# Side-chain changes in a minibinder against a methyltransferase domain protein

The target is a methyltransferase type 11 domain-containing protein from Actinomycetes.

Target sequence: MRKTGMSTDLLLRRASAGLPCWVRNTQGARRALPLDRWMGGDSASPADRIADRVMLTGCHGATVDLGCGPGRLTAALVSAGVTALGVDSSFTAVQLTIRRGGVALHRDIFAPLPRSGNWDRVLLADGNIGIGGEPVRVLRRARELLQPRGIVIAEVDPPTTAGVRHELLRWETEHLAGDWFAWASVGVAAVSEVARVAGLRVIDVLQHANRHFVRMEWA

Starting binder sequence: MSEEEREIEDPFRRARLLFDFLAEAGETIEEILEDPSVRALFSKMPDGPDEFKREVWELLEEFRERR

All structures here are predictions, and every binding outcome is computed from them rather than measured.

## Round 1: R14F

The starting design is the first reference. R14F replaces an arginine in binder helix 1 that lies against target V78, G101 and V103 and hydrogen-bonds to the backbone of I98 and G102.

Predicted affinity decreases, so R14 stays. The variant cannot be placed on the target with confidence. A phenyl ring has no way to make those hydrogen bonds and may fit poorly beside exposed backbone.

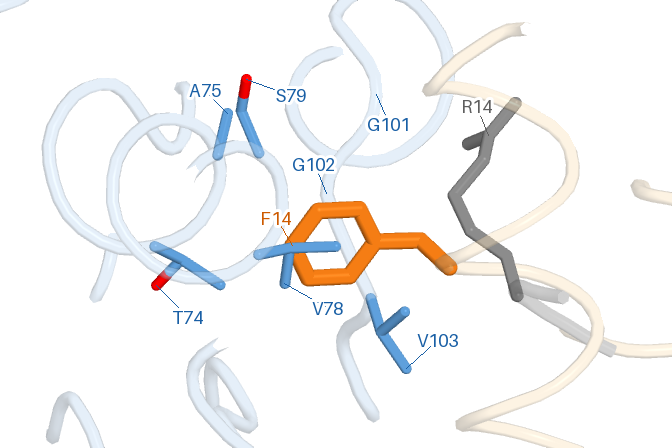
R14F overlaid on the reference pose near target V78, G101, G102 and V103, with the old side chain gray, the new one orange and target residues blue. Dashes in these pictures mark polar contacts in a single prediction; the text follows the consensus of the predictions, so the two can differ.

## Round 2: E27K

E27K reverses the charge of a binder loop residue that forms a salt bridge with target R107.

The change is expected to reduce affinity and is dropped. No reliable pose emerges, but the likely cause is electrostatic: lysine replaces an attraction to R107 with a repulsion.

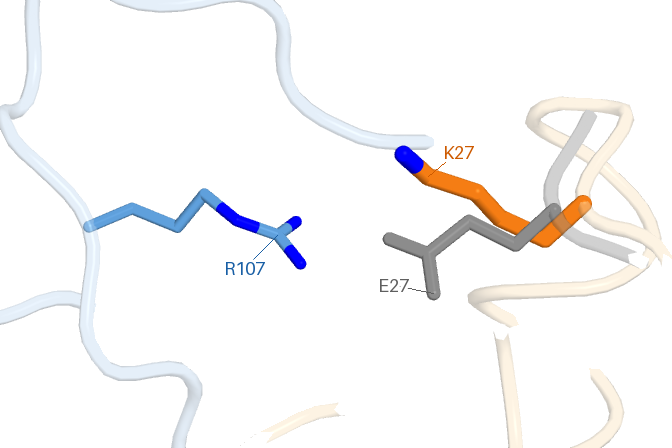
E27K beside target R107.

## Round 3: L41F

In binder helix 3, L41 rests against target I98. L41F keeps the position hydrophobic while making it larger and aromatic.

Predicted affinity increases, and this variant becomes the reference. F41 still touches I98, perhaps covering it more fully. Three contacts disappear elsewhere: binder L18 with target L105, binder K44 with target R99, and the hydrogen bond from binder S37 to the target A104 backbone. The contacts alone therefore do not explain the gain.

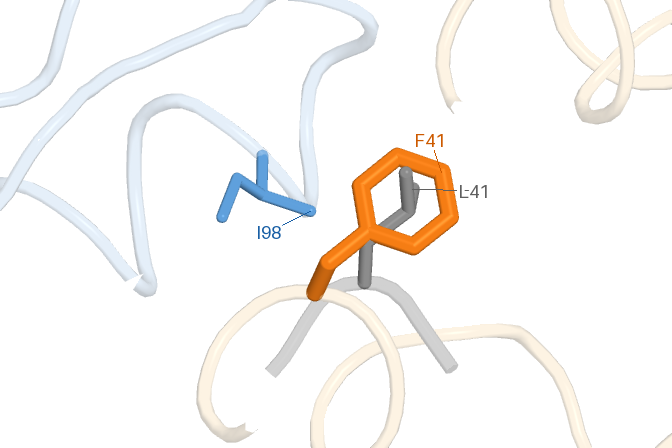
L41F beside target I98.

## Round 4: E7T, E27L, F41I

E7T alters a helix 1 residue with no lasting target contact. E27L removes the charge that pairs with target R107, and F41I puts a smaller, branched side chain in place of the ring on target I98.

Together they are expected to reduce affinity greatly, and none is kept. The binding pose is uncertain. Losing the salt bridge and losing the ring could both contribute, but their effects cannot be separated.

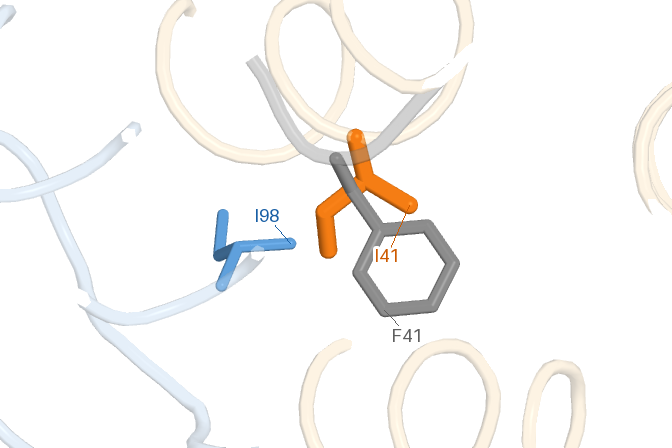
F41I next to target I98.

## Round 5: E24G

E24G removes a helix 1 side chain that, in the current reference, only grazes target P114 and R115.

Predicted affinity decreases, and the reference holds. G24 makes no steady contact, although binder L18 again meets target L105. Glycine's flexibility may weaken the helix, and an acidic group near R115 may be useful even without close contact.

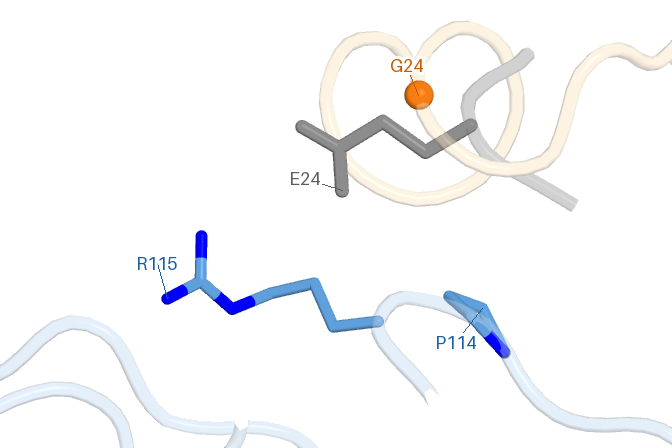
E24G near target P114 and R115.

## Round 6: E7V, E24P, F41Y

E7V changes a residue without a steady partner, E24P one that brushes target P114 and R115, and F41Y adds a hydroxyl to the ring on target I98.

The result is a large decrease in predicted affinity, so the set is discarded. No dependable pose is available to inspect. Proline tends to disrupt helices and a buried hydroxyl needs a hydrogen-bond partner, so either could be responsible.

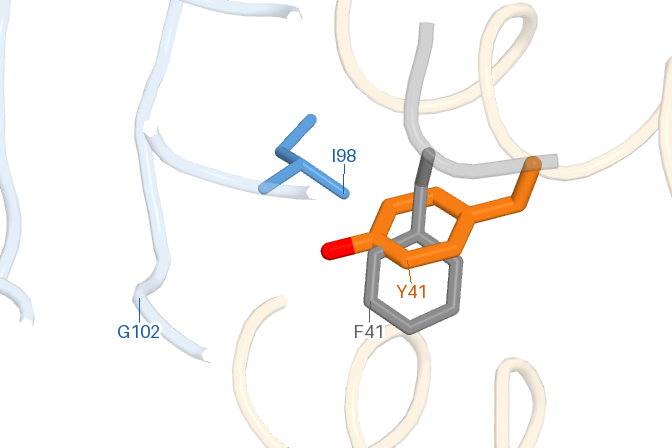
F41Y with target I98 and G102.

## Round 7: L17V, F21M, S37M

L17V shortens a helix 1 residue touching target V103. One turn along, F21M replaces a ring nestled among target T83, A84, L85, V103, P114, R115 and W119. In helix 3, S37M replaces a serine that touches target L105 and hydrogen-bonds to the H106 backbone.

Predicted affinity falls sharply, leaving the reference unchanged. The variant has no convincing placement. Smaller or more flexible side chains at 17 and 21 may fill their sites poorly, while methionine may be too long for position 37.

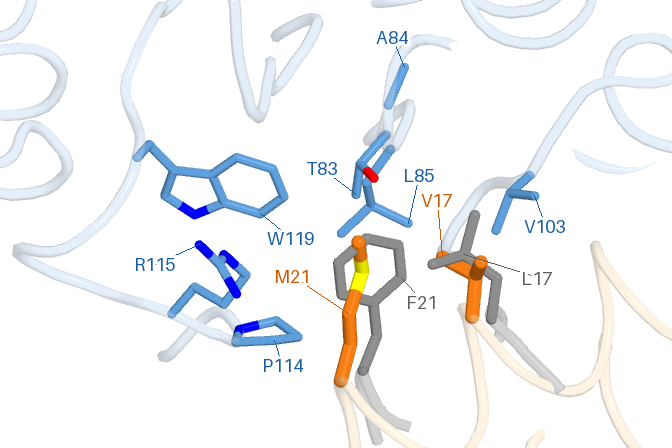
F21M and L17V among target T83, L85, V103, P114 and W119.

## Round 8: L17Q, F21T, E24Q

L17Q and F21T put polar groups where the binder meets target V103 and the pocket lined by L85, P114 and W119. E24Q neutralizes the acid that lightly touches target P114 and R115.

This combination is expected to reduce affinity severely and is set aside. Its pose is unresolved. A plausible reading is that helix 1 loses much of the nonpolar surface it buries against the target.

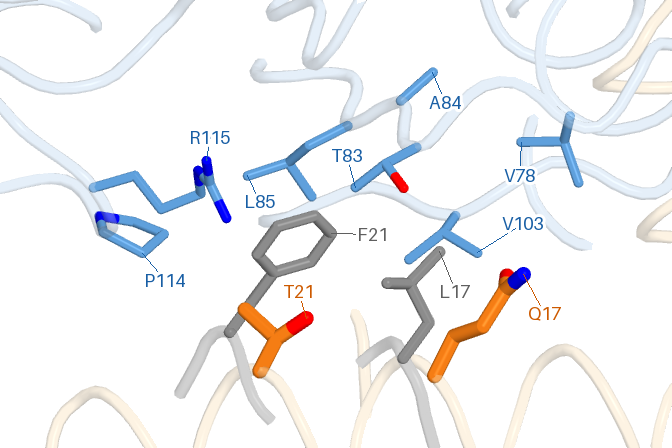
F21T and L17Q overlaid on the reference pose, with target T83, L85, V103 and P114.

## Round 9: E24D, P36E

E24D shortens the acid at the edge of target P114 and R115. P36E replaces a helix 3 proline that lies against target H106.

The pair is expected to enhance affinity, and both changes enter the reference. D24 hydrogen-bonds to the target R115 backbone, while E36 touches target F91 and hydrogen-bonds to H106. Binder R13 also gains a hydrogen bond to the target V78 backbone, and binder L17 now reaches target T83. The added polar contacts probably help, though neither change can be credited alone.

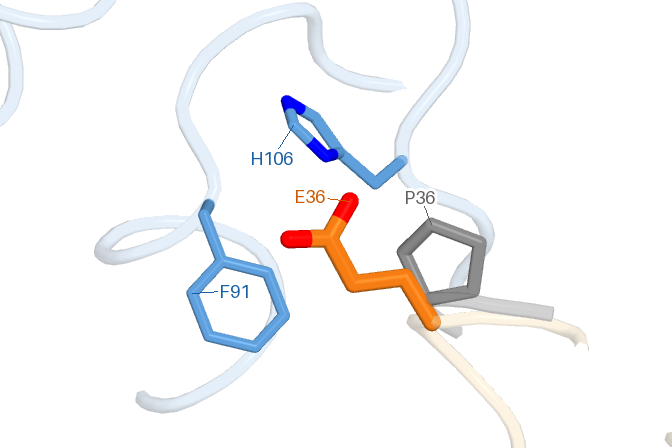
P36E with target F91 and H106.

## Round 10: L17Q

L17Q now appears alone, replacing the leucine on target T83 and V103 with a polar residue of similar size.

Predicted affinity decreases steeply, so L17 is retained. Q17 still touches T83 but no longer V103. The bond from binder R13 to target V78 is lost, as is a contact the reference has between binder K44 and target Q95. Position 17 appears to need a nonpolar side chain against V103, which may also help seat the rest of the binder.

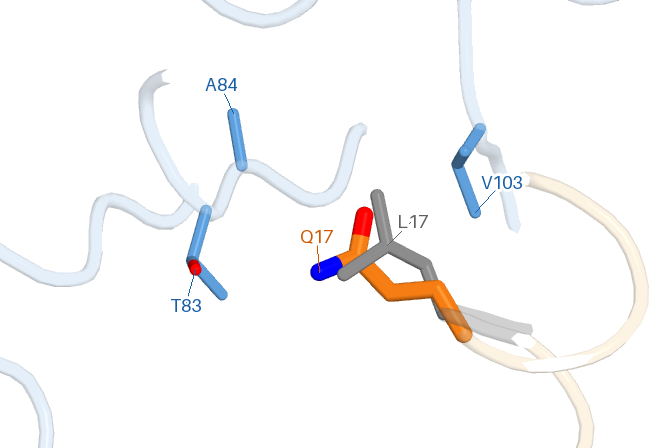
L17Q beside target T83, A84 and V103.

## Round 11: L18F, F21V, D24Y

L18F enlarges a helix 1 residue on target V103 and L105, and F21V shrinks the one in the pocket. D24Y replaces the aspartate bonded to the target R115 backbone.

A large loss of affinity is predicted, and all three are dropped. Without a trustworthy pose the cause is open, but an underfilled pocket flanked by two new bulky rings could keep the helix from lying flat.

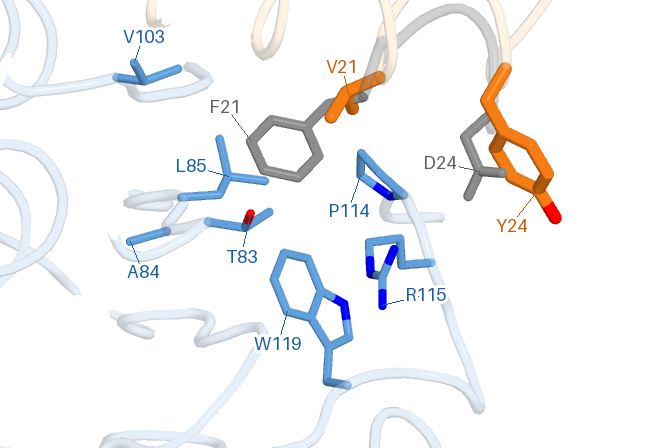
F21V and D24Y overlaid on the reference pose, near target L85, P114, R115 and W119.

## Round 12: R14N, E27M, E36Q

Three charged binder residues become neutral. R14N shortens the side chain bonded to the backbone of target I98 and G102, E27M replaces a salt-bridge partner of target R107, and E36Q alters the residue on target F91 and H106.

Predicted affinity decreases, and the reference stands. N14 touches V103 and bonds to the G101 backbone instead, M27 hardly meets R107, and binder L17 loses target T83. Q36 keeps both of its contacts, which suggests that the cost lies more at 14 or 27.

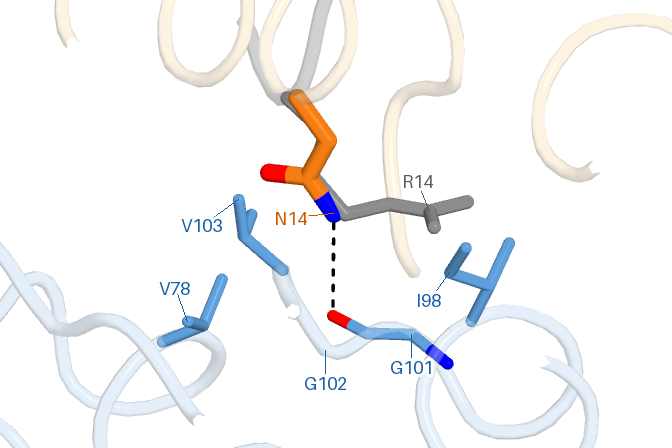
R14N with target V78, I98, G101, G102 and V103.

## Round 13: F21G

F21G removes the whole side chain that sits among target T83, A84, L85, V103, P114, R115 and W119.

This single change is expected to reduce affinity greatly, so F21 stays. The complex no longer has a well-defined pose. The ring is probably a central anchor, although glycine may weaken the helix as well as empty the pocket.

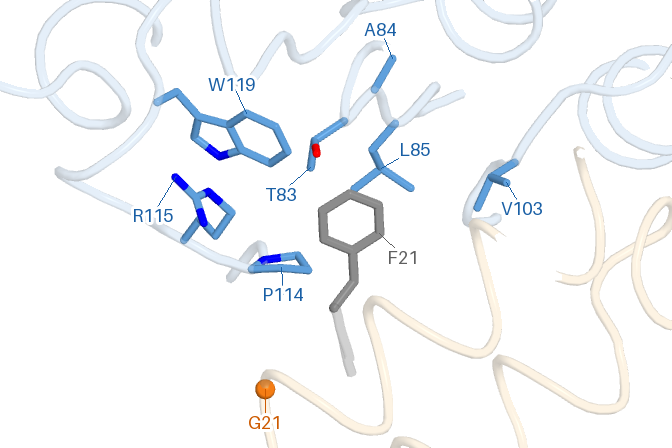
F21G overlaid on the reference pose, among target T83, L85, V103, P114 and W119.

## Round 14: F21M, E27D

F21M puts a flexible hydrophobic chain in place of the pocket ring. E27D shortens the acid paired with target R107.

Predicted affinity drops a long way, and neither change is kept. No confident placement results. Both changes preserve broad chemical character, so shape or reach may matter: methionine lacks a flat ring, and aspartate may fall short of R107.

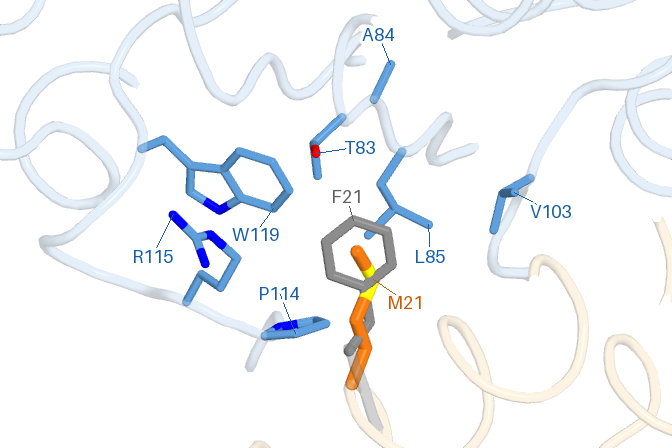
F21M among target L85, V103, P114, R115 and W119.

## Round 15: A25L, L60I

A25L enlarges a helix 1 alanine that touches target P114. L60I changes a helix 4 residue with no steady target contact.

The pair is expected to reduce affinity substantially and is not carried forward. The pose is uncertain, but crowding against P114 is a reasonable suspect, since a site that suits a methyl group may have no room for leucine.

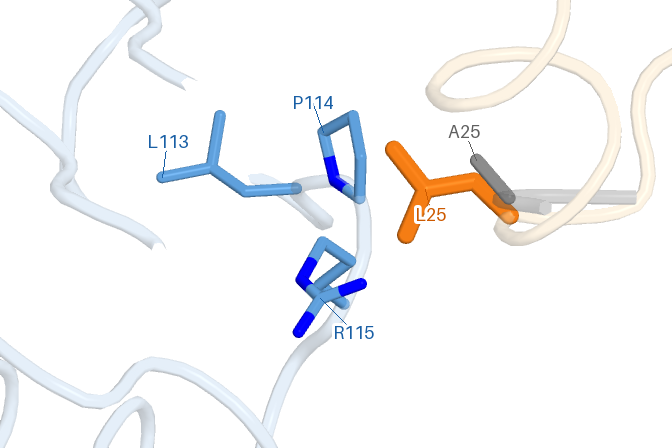
A25L overlaid on the reference pose, beside target L113, P114 and R115.

## Round 16: L17F, E27G

L17F introduces a ring where leucine meets target T83 and V103. E27G removes the side chain paired with target R107.

There is a large decrease in predicted affinity, and the reference is unchanged. The new contacts cannot be read reliably. Glycine cannot form the salt bridge and phenylalanine may be too bulky, but this round does not distinguish the two.

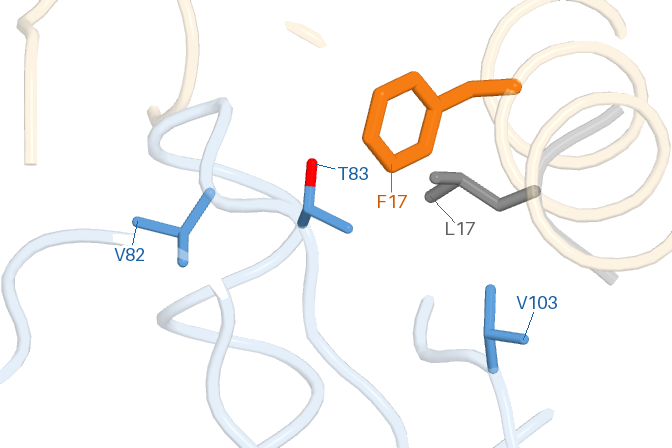
L17F overlaid on the reference pose, near target V82, T83 and V103.

## Round 17: R14Q

R14Q puts a neutral amide in place of the arginine that touches target V78, G101 and V103 and bonds to the I98 and G102 backbone.

Predicted affinity is essentially unchanged, and the reference keeps R14. Q14 makes both hydrogen bonds and still touches G101. Binder S37 gains a bond to the target A104 backbone, while binder K44 loses target Q95. Set beside phenylalanine and the shorter asparagine, this suggests that length and polarity matter more here than charge.

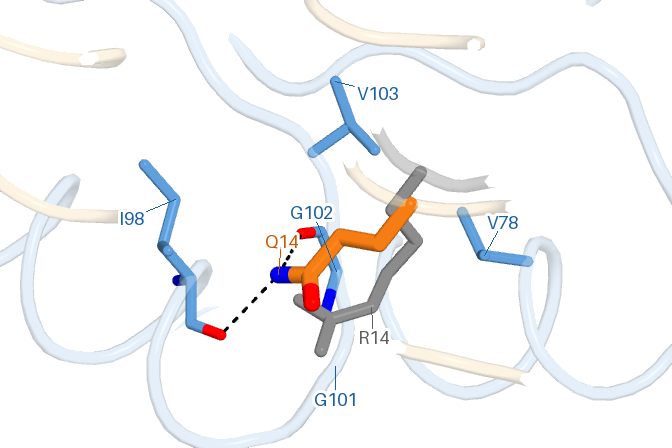
R14Q with target V78, I98, G101, G102 and V103.

## Round 18: S37A, A40V, L60I

S37A removes the hydroxyl from a residue that touches target L105 and bonds to the H106 backbone. A40V enlarges a helix 3 residue on target F91, and L60I again alters a position without a steady target partner.

Predicted affinity increases greatly, and all three changes join the reference. A37 keeps the L105 contact without the hydrogen bond, V40 spans target F91, Q95 and I98, and I60 makes no steady contact. Binder R14 loses its bond to target G102, and binder K44 its contact with Q95. Broader packing by valine may outweigh these losses, and alanine favors a helix more than serine does, but no change is tested alone.

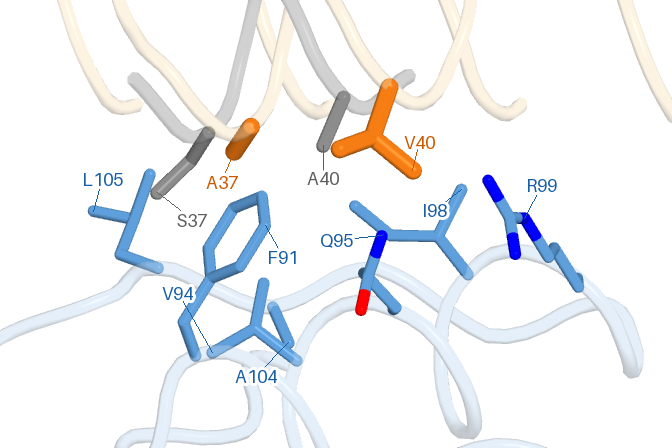
S37A and A40V with target F91, Q95, I98 and L105.

## What this target wants from a binder

The best design carries E24D, P36E, S37A, A40V, L41F and L60I. It has a confidently modelled interface and far higher predicted affinity than the start.

Final binder sequence: MSEEEREIEDPFRRARLLFDFLADAGETIEEILEDEAVRVFFSKMPDGPDEFKREVWELIEEFRERR

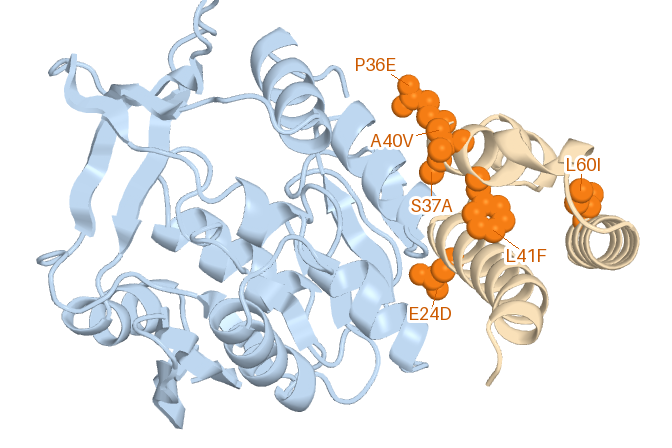
The final complex, with the target pale blue, the binder pale orange and side chains that differ from the start as orange spheres.

The predictions favor a hydrophobic face built from two binder helices. On helix 1, F21 fills the pocket around target L85, V103, P114 and W119, and L17 covers T83 and V103. Binder L18, L22 and the small A25 extend this face over target V103, L105 and P114, respectively. On helix 3, phenylalanine is preferred to leucine at 41, against target I98. A small A37 on target L105 and a branched V40 on F91, Q95 and I98 are favored as part of a combination.

Around that face, the predictions favor polar partners. Binder E27 and D35 pair with target R107, while D24 and E36, introduced together, hydrogen-bond to the target R115 backbone and to H106. Binder R13 bonds to the target V78 backbone, and position 14 suits a long polar residue such as arginine or glutamine.

The single changes argue against emptying the pocket at 21, making 17 polar, or placing phenylalanine at 14, glycine at 24 or a positive charge at 27. Every variant that replaces F21 or E27 has lower predicted affinity. Proline at 24 and bulky residues at 25 or 37 also look unfavorable, though that evidence comes only from combined changes.